# Antibody replacements at the surface of an Rrf2 family transcriptional regulator

Target, an Rrf2 family transcriptional regulator: MFTINNKSDYALLLVSHISSKKEFIPLSRLVVETKLPKRFIARIAADLARNGILESKEGKDGGYRLMKSLSKISLFDFLRVFEKDLRLVKCQISGYQCDFNRLCTHKNQLRQKIAGIFVNQLTNWTLQDLIKN

Starting antibody Fv, numbered sequentially along each chain: VH: EVKLLESGPGLVQPSQTLSLTCTVSGFSIIVYGFSWVRQPPGKGLEWIAAIRPNGKKEYNSALKSRLSINRDTSKSQVFLKMNSLQTEDTAIYFCTRENTLQNEYYWGPGTMVTVSS VL: DIQMTQSPPSLSASLGDKVTITCQASQDIRKLLAWYQQKPGKAPRQLIRYANKLELGTPSRFSGSGSGRDFSFSISNVASEDIASYYCLQSYEPQTFGAGTKLEIK

Computed backbone of the complex, before any changes:
């Protein structure tokens, strides 16, 4: 069953909050304004920065801001940050070793066609389609 | 292993249309962006066109009127067409796989195109 | 299009020197800047992503810095294998390359 975990939900909330502002937003402000646990926000923000969705800046004037506009961040790329077990779509990723690679059958063709439909839709949608500013 | 391989005509005449193909092997191209970059002999790199994962196309503004980029995801191929060739279009043409958010690029070996009478 | 002003156009260095190349963007490109090495007759090789993060296999004597509009690339302890042309590439808007810097060893 394809499911979205809580990290993806909170990451979307965090990105939505950050995208409404133009300056770097320090972690302490994000905690206060989102009312989410500090350790949880810190991990999510770091993961988003590591994957090029947020820009991070150290120092007293630092924090996080959006690396690129929401319209340039595909839903597929966003979900890949937190949904590392997207087994249905993993065969579409360069360098992924499929457990069923050598045993491909009609069942694997069906999964590949279904995965292709989901990946195509996820790449067509952007974070701007989900977030109103 | 991901491999990019450019193919094209080699020698073409002025005013003709250039057709280049980038063949990708290893994995599906649906989730990646692709671009074409050229390098005239002895000169620098010039980005010319890209196609994003969502199918959106971008062109170098100076060349846009002569360019068309397309892809066929079922054949794992990316195409570039350039109309009205001139001798100044003589260059090595590279295909690249890109993920601009991840700031990560993979390059093919390039194919030489000579525009000469 | 975003203009990328790369300087200097050429460098001559002795073995062991530190050299620095700069790129200036015409607008804020965040950290969406890559650095490339191209040896004669070869395809370009990416050395750095996100302005300052080394690609796997890039020697630690290479470094990058910067954010926004001003970016630097440095080679400490220059070696003979570093003879190449170097390019910056911005990917915030439709991609543009810097004009390149040729590095030669005296």
């Amino acid at each position: 069953m394809f499911t979205i975990n809580n990290k993806s939900d909170y990451a979307l909330l965090l990105v939505s909050h950050i995208s409404s502002k133009k300056e770097f937003i320090p972690l302490s402000r994000l905690v206060v304004e989102t009312k989410l646990p500090k350790r949880f926000i810190a991990r999510i923000a770091a993961d988003l920065a590591r994957n090029g969705i947020l820009e991070s800046k150290e120092g007293k004037d630092g924090g996080y801001r959006l690396m690129k506009s929401l319209s340039k961040i595909s839903l597929f790329d966003f979900l890949r940050v937190f949904e590392k077990d997207l087994r249905l779509v993993k065969c579409q990723i360069s360098g992924y070793q499929c457990d069923f690679n050598r045993l491909c059958t009609h069942k694997n063709q069906l999964r590949q066609k279904i995965a292709g439909i989901f990946v195509n839709q996820l790449t067509n949608w952007t974070l701007q389609d989900l977030i109103k500013n | 292993e991901v491999k990019l391989l450019e193919s094209g005509p080699g020698l073409v005449q002025p005013s003709q249309t250039l057709s280049l193909t980038c063949t990708v092997s290893g994995f599906s191209i649906i989730v990646y962006g692709f671009s074409w970059v050229r390098q005239p002999p002895g000169k620098g790199l010039e980005w010319i066109a890209a196609i994003r994962p969502n199918g959106k196309k971008e062109y170098n503004s100076a060349l846009k009127s002569r360019l068309s980029i397309n892809r066929d995801t079922s054949k794992s191929q990316v195409f570039l067409k350039m109309n009205s060739l001139q001798t100044e279009d003589t260059a090595i043409y590279f295909c690249t796989r890109e993920n601009t958010l991840q700031n990560e690029y993979y390059w093919g070996p390039g194919t030489m195109v000579t525009v000469s009478s | 299009d975003i203009q990328m002003t790369q300087s200097p156009p050429s460098l001559s260095a002795s073995l062991g020197d530190k050299v620095t190349i700069t790129c200036q963007a015409s607008q804020d490109i965040r950290k969406l800047l890559a650095w490339y090495q191209q040896k004669p007759g070869k395809a370009p090789r990416q050395l750095i992503r996100y302005a300052n993060k080394l690609e796997l296999g890039t020697p630690s004597r290479f470094s990058g810095s910067g954010s926004g509009r001003d970016f630097s690339f440095s080679i400490s302890n220059v070696a003979s294998e570093d003879i190449a042309s170097y390019y910056c590439l911005q990917s915030y808007e439709p991609q543009t390359f810097g004009a390149g810097t040729k590095l030669e060893i005296k």

All structures and binding outcomes were computational predictions, and none was measured.

## Heavy-chain and light-chain loops across the site

The first mutant combined heavy-chain R52F/T100V with light-chain S91T. Of the old residues, only T100 reached the target, grazing K68. It was inferior by the score to the starting design, which remained the reference. V100 made a backbone hydrogen bond to target K68 and heavy-chain E58 formed a salt bridge with target K72, gains that did not explain the decline.

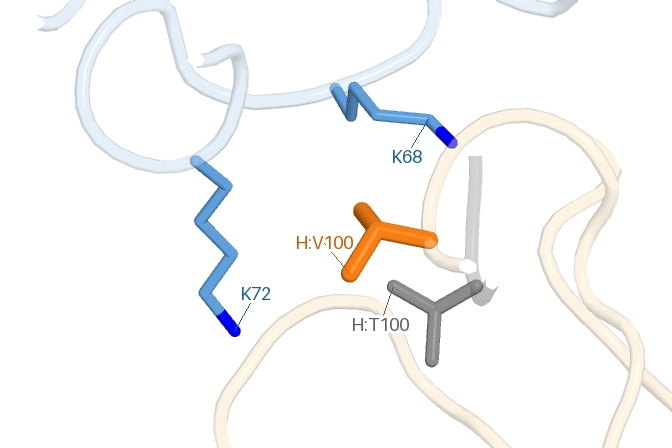
Heavy-chain T100V is shown near target K68 and K72, with the old side chain gray, the new one orange and target residues blue. Throughout, dashed lines are the polar contacts of just the one model drawn; the text counts only contacts that most of the models share.

Heavy-chain I30F and light-chain L32Q/Y50A changed residues that lay against target N120, M67 and K68, and G52 and M67, respectively. This mutant was far inferior by the score. It could not be placed reliably on the target, possibly in part because target M67 lost nonpolar cover.

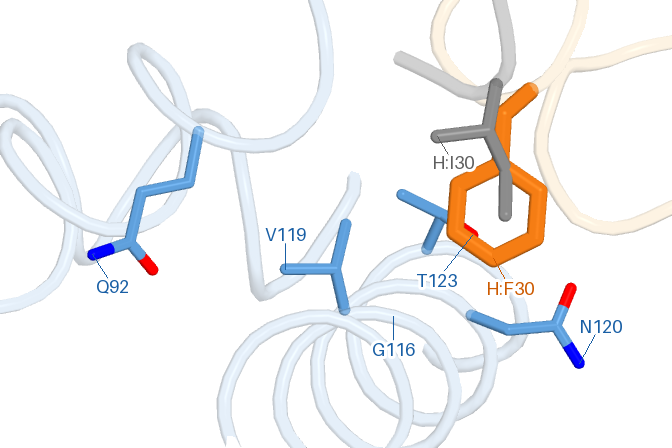
Heavy-chain I30F is shown with target V119, N120 and T123.

In heavy-chain F27Y/R97T/T100E, the original F27 had rested on target I93 and S94, R97 had hydrogen-bonded to S94, and T100 had grazed K68. By the score, the result was greatly inferior. Its binding mode was uncertain, leaving no contacts to explain why.

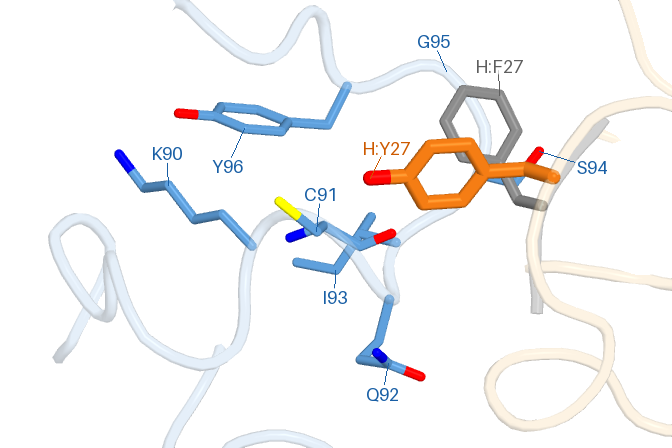
Heavy-chain F27Y is overlaid on the reference pose near target I93, S94 and G95.

Heavy-chain Q102S accompanied light-chain R30W/Y50H. Q102 had brushed target R50 and N51, and Y50 had covered target G52 and M67. R30 had lain along target E55, R65 and M67 while hydrogen-bonding to the L66 backbone. The mutant proved far inferior by the score. No dependable arrangement emerged, perhaps because a rigid tryptophan could not reproduce arginine's flexible reach.

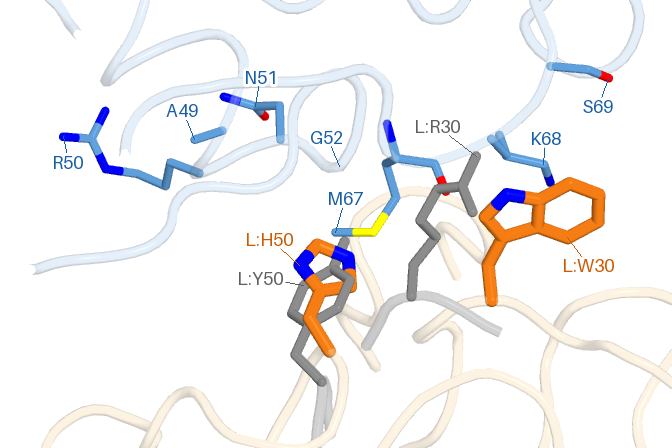
Light-chain R30W/Y50H is shown with target N51, G52, M67 and K68.

Heavy-chain Y32H/P53H/R97S replaced Y32 and R97, both hydrogen-bonded to target S94, and a proline that skimmed target T123. The score rated it far inferior. Disruption around target S94 was a plausible cause, but the modelled complex was too uncertain to show it.

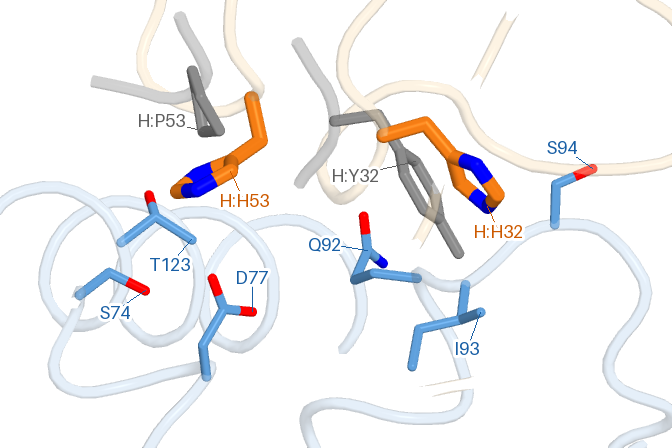
Heavy-chain Y32H/P53H is shown with target I93, S94 and T123.

Heavy-chain Y32H/P53S/L101N altered the same tyrosine and proline, plus a leucine loosely touching target N51, G52, K68, I73 and D77. It was markedly inferior by the score. N101 hydrogen-bonded to the target D77 backbone, but H32 lost target S94 and light-chain L32 no longer rested on target K68. These losses may have outweighed the new bond.

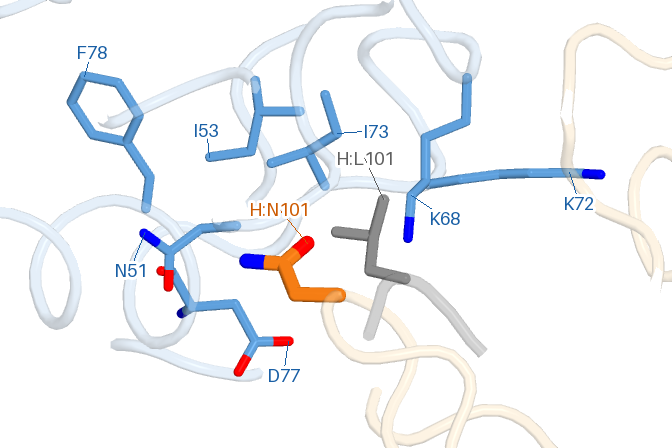
Heavy-chain L101N is shown among target N51, I53, I73 and D77.

Heavy-chain Y32W/N54H/L101M was paired with light-chain R30D. N54 had grazed target T123 and N124, while Y32, L101 and R30 had met the target around S94, D77 and E55, respectively. The combination was far inferior by the score. No reliable placement was found, although an aspartate beside target E55 might have been repelled.

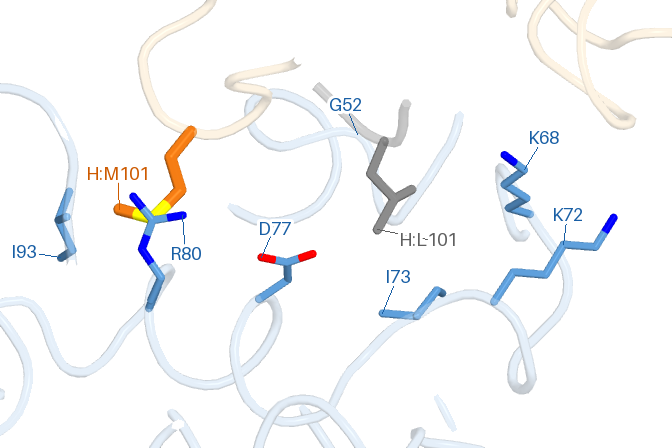
Heavy-chain L101M is overlaid on the reference pose near target K68, I73, D77 and R80.

## The surface around target F76, R80 and M67

In heavy-chain V31I/N99D with light-chain K31L, V31 had contacted target F76, V119 and T123. N99 had brushed target R80, and K31 had skimmed target E55, S56 and M67. This mutant was superior by the score and became the reference. I31 kept target F76 and T123, D99 formed a salt bridge with target R80, and L31 settled against target E55 and M67. Heavy-chain R52 also engaged target S71 and K72. Charge pairing and nonpolar cover for the methionine probably helped, though neither was tested alone.

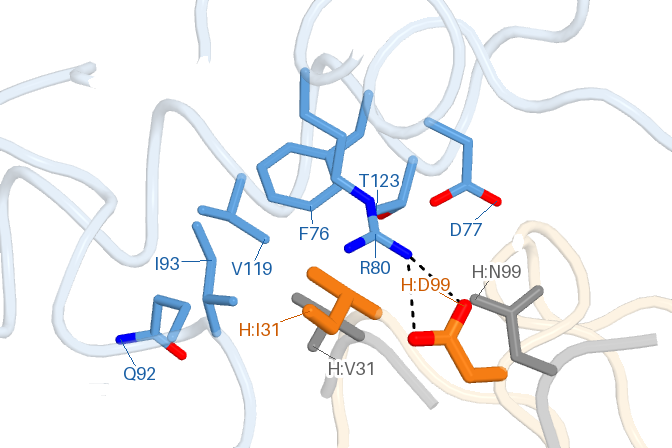
Heavy-chain V31I/N99D is shown with target F76, R80 and T123.

Heavy-chain F27W/L101I came with light-chain L31I. In the new reference, F27 grazed target G95 and Y96, L101 nestled among target N51, I53, D77, R80 and V81, and L31 met target E55 and M67. By the score, the mutant was far inferior. W27 gained target C91, I93 and S94, but I101 lost target R80 and V81, and light-chain I31 lost target E55. Isoleucine branches closer to the backbone than leucine and may have fitted these surfaces less well.

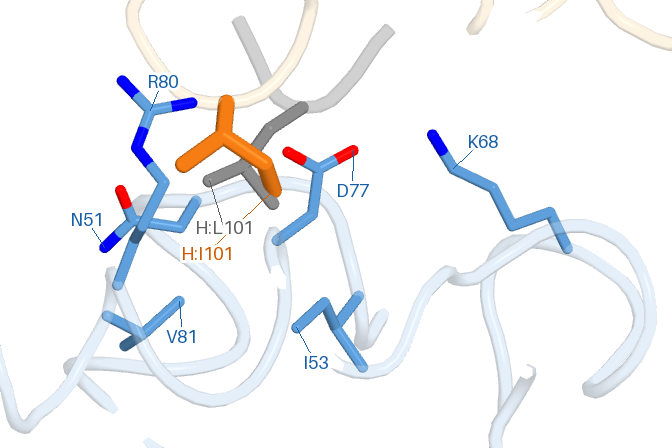
Heavy-chain L101I is shown with target I53, D77, R80 and V81.

## The region around target S71 and K72

Heavy-chain I31V/R52W was joined by light-chain P94L. I31 had contacted target F76 and T123, and P94 had grazed target K72. R52 had hydrogen-bonded to the target S71 backbone while lying against the like-charged K72. The mutant was comparable by the score and was not kept. V31 retained target F76, L94 still grazed K72, and W52 had no stable partner. Relief of repulsion may have offset the lost bond.

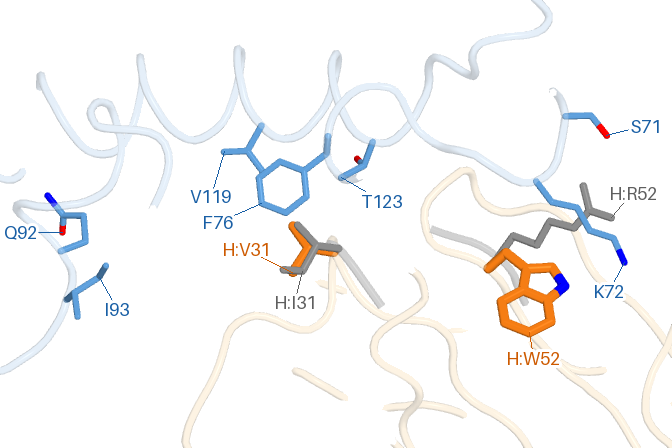
Heavy-chain I31V/R52W is shown with target S71, K72, F76 and T123.

Light-chain R30K/Y50R/P94V changed the arginine bonded to target L66, the tyrosine that covered target G52 and M67 and now bonded to K68, and the proline near target K72. The outcome was inferior by the score. K30 lost target L66 and M67, and V94 made no lasting contact. The new arginine bonded to the target R50 backbone but gave up M67 and K68. Reduced cover of target M67 was a likely cost.

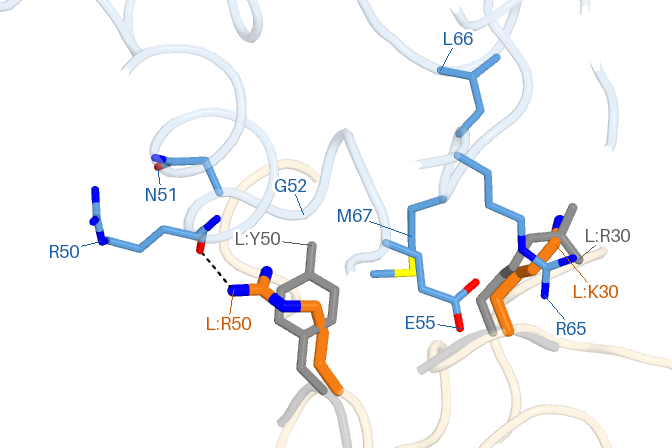
Light-chain R30K/Y50R is shown with target R50, G52, L66 and M67.

Heavy-chain R52F/K56R/T100V was combined with light-chain E55M. R52 had engaged target S71 and K72, T100 had hydrogen-bonded to target K68 and D77, and the other two had no stable contacts. Superior by the score, this mutant became the reference. F52 had no steady partner, R56 brushed target S71 and K72, V100 kept its backbone bond to target K68, and M55 stayed clear. Heavy-chain N54 gained a backbone hydrogen bond with target T123. These contacts did not clearly explain the gain. Since R52F/T100V had also appeared in the inferior first mutant, the accompanying residues probably mattered.

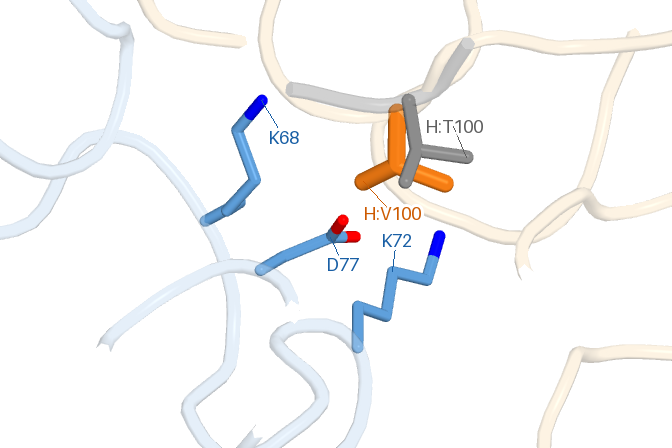
Heavy-chain T100V is shown with target K68, K72 and D77.

In heavy-chain G33I/P53S with light-chain P94G, G33 had lacked contacts, while P53 and P94 had skimmed target T123 and K72, respectively. The score rated this mutant superior, and it became the reference. I33 only grazed target K72, S53 brushed target S74 and T123, and G94 had no stable contact. Elsewhere in the heavy chain, however, F52 now lay against target K72, E98 formed a salt bridge with it, and R56 hydrogen-bonded to target S71. The benefit was probably indirect, since exchanging glycines and prolines can reshape loops and reposition their neighbours.

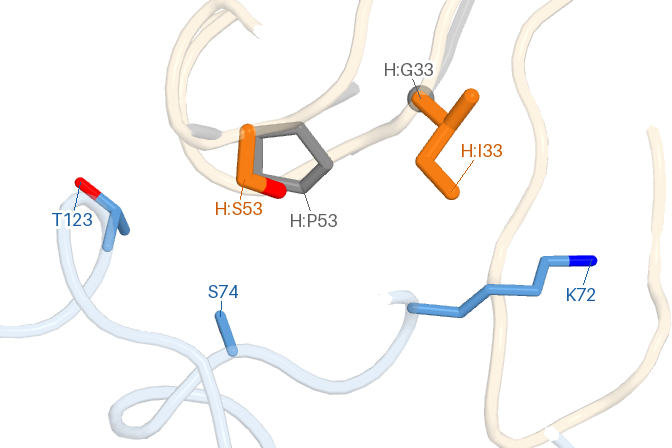
Heavy-chain G33I/P53S is shown with target K72, S74 and T123.

Heavy-chain F52Q/R56N/E98Q/V100W replaced those partners of target S71 and K72, along with a valine resting on target K68 and K72. It was far inferior by the score. W100 spread over target K68, I73 and D77, but none of the new amides held a contact. Losing both the countercharge and the nonpolar cover of target K72 likely contributed.

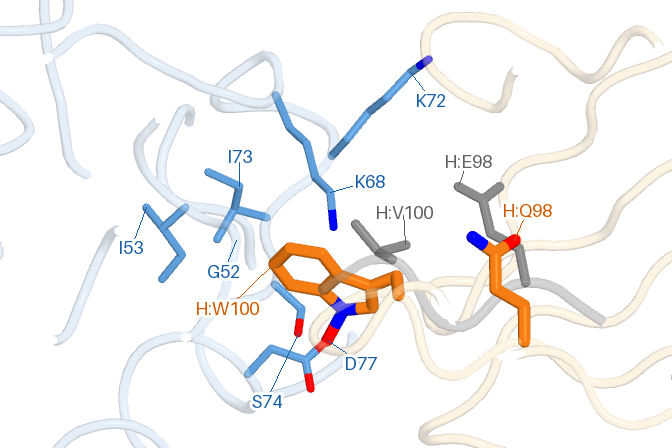
Heavy-chain E98Q/V100W is shown with target K68, K72, I73 and D77.

## The flanks near target T123 and R65

Heavy-chain S53N/L101V accompanied light-chain S91G. S53 had brushed target S74 and T123, L101 had rested on target I53 and D77, and the S91 backbone had bonded to target K72. This mutant was inferior by the score. N53 sat more closely against its partners, and G91 kept the backbone bond. V101 met target N51, D77 and R80 but not I53, suggesting that valine was too short for that hydrophobic contact.

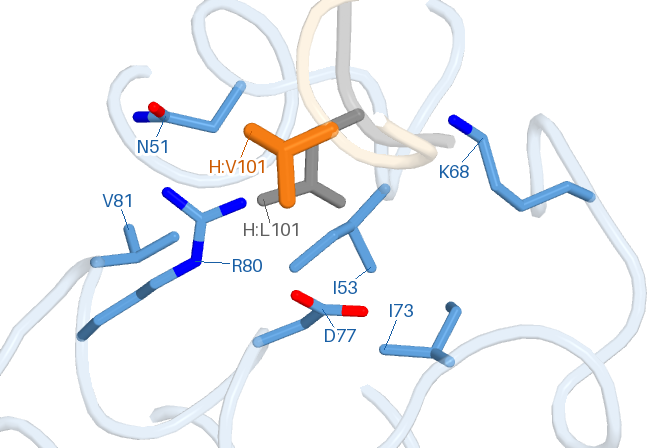
Heavy-chain L101V is shown with target N51, I53, D77 and R80.

Heavy-chain I30N/N54H and light-chain R30Q altered residues lying against target V119 and N120, N124, and E55, R65 and M67, respectively. By the score, the result was greatly inferior. N30 hydrogen-bonded to target N120 and T123, H54 met target N124 and T126, and Q30 bonded to target E55 and L66. The new polar contacts apparently did not compensate for losing the packing against target V119 and the salt bridge between heavy-chain E98 and target K72.

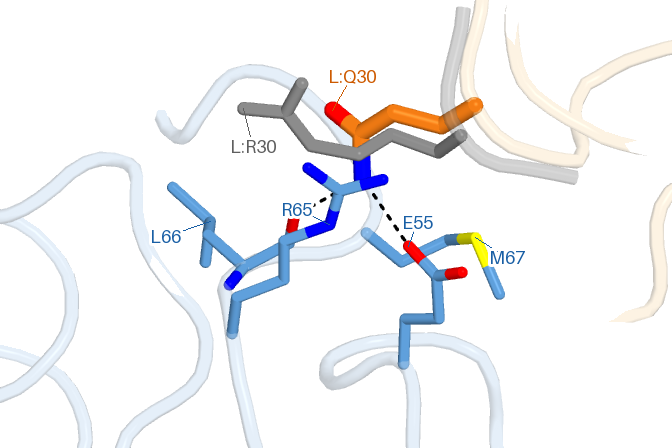
Light-chain R30Q is shown with target E55, R65, L66 and M67.

Heavy-chain I33V/R56L was paired with light-chain R30Q/S91N. I33 had grazed target K72, while R56, R30 and S91 had hydrogen-bonded to target S71, L66 and K72, respectively. The mutant proved far inferior by the score. Q30 and N91 preserved their bonds, but V33 and L56 lost contact, and heavy-chain E98 again lost its salt bridge. Loosening around target S71 and K72 was the likely reason.

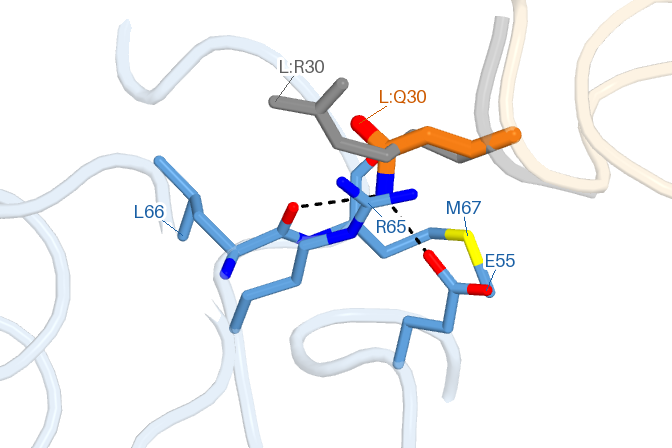
Light-chain R30Q is shown beside target E55, R65, L66 and M67.

## The whole interface

The best design carried heavy-chain V31I/G33I/R52F/P53S/K56R/N99D/T100V and light-chain K31L/E55M/P94G. It was far superior to the start by the score, with a confidently predicted interface.

Its sequence was: VH: EVKLLESGPGLVQPSQTLSLTCTVSGFSIIIYIFSWVRQPPGKGLEWIAAIFSNGRKEYNSALKSRLSINRDTSKSQVFLKMNSLQTEDTAIYFCTREDVLQNEYYWGPGTMVTVSS VL: DIQMTQSPPSLSASLGDKVTITCQASQDIRLLLAWYQQKPGKAPRQLIRYANKLMLGTPSRFSGSGSGRDFSFSISNVASEDIASYYCLQSYEGQTFGAGTKLEIK

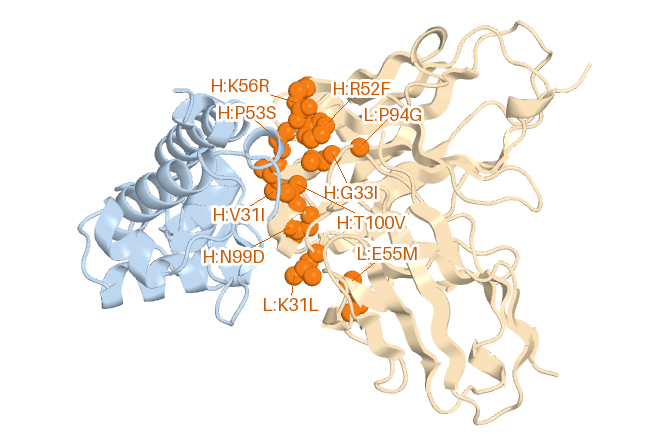
The final complex is shown with the target pale blue, the binder pale orange and side chains differing from the start as orange spheres.

The predictions favored surrounding target K72 with an acid at heavy-chain 98, nonpolar side chains at heavy-chain 52 and 100, and a backbone hydrogen bond from light-chain 91, while arginine at heavy-chain 56 reached target S71. They also favored aliphatic residues at heavy-chain 30 and 31 against target V119 and F76, and leucine at heavy-chain 101 against target I53 and D77. In the light chain, the preferred arrangement had R30, L31, L32 and Y50 covering target M67, with D28 pairing with target R65.

The predictions argued against breaking the target K72 salt bridge, uncovering target M67, or replacing heavy-chain I30, Y32 or L101 or light-chain R30 or Y50, even where new hydrogen bonds formed. Because every mutant combined several replacements, these preferences remained inferences about individual positions.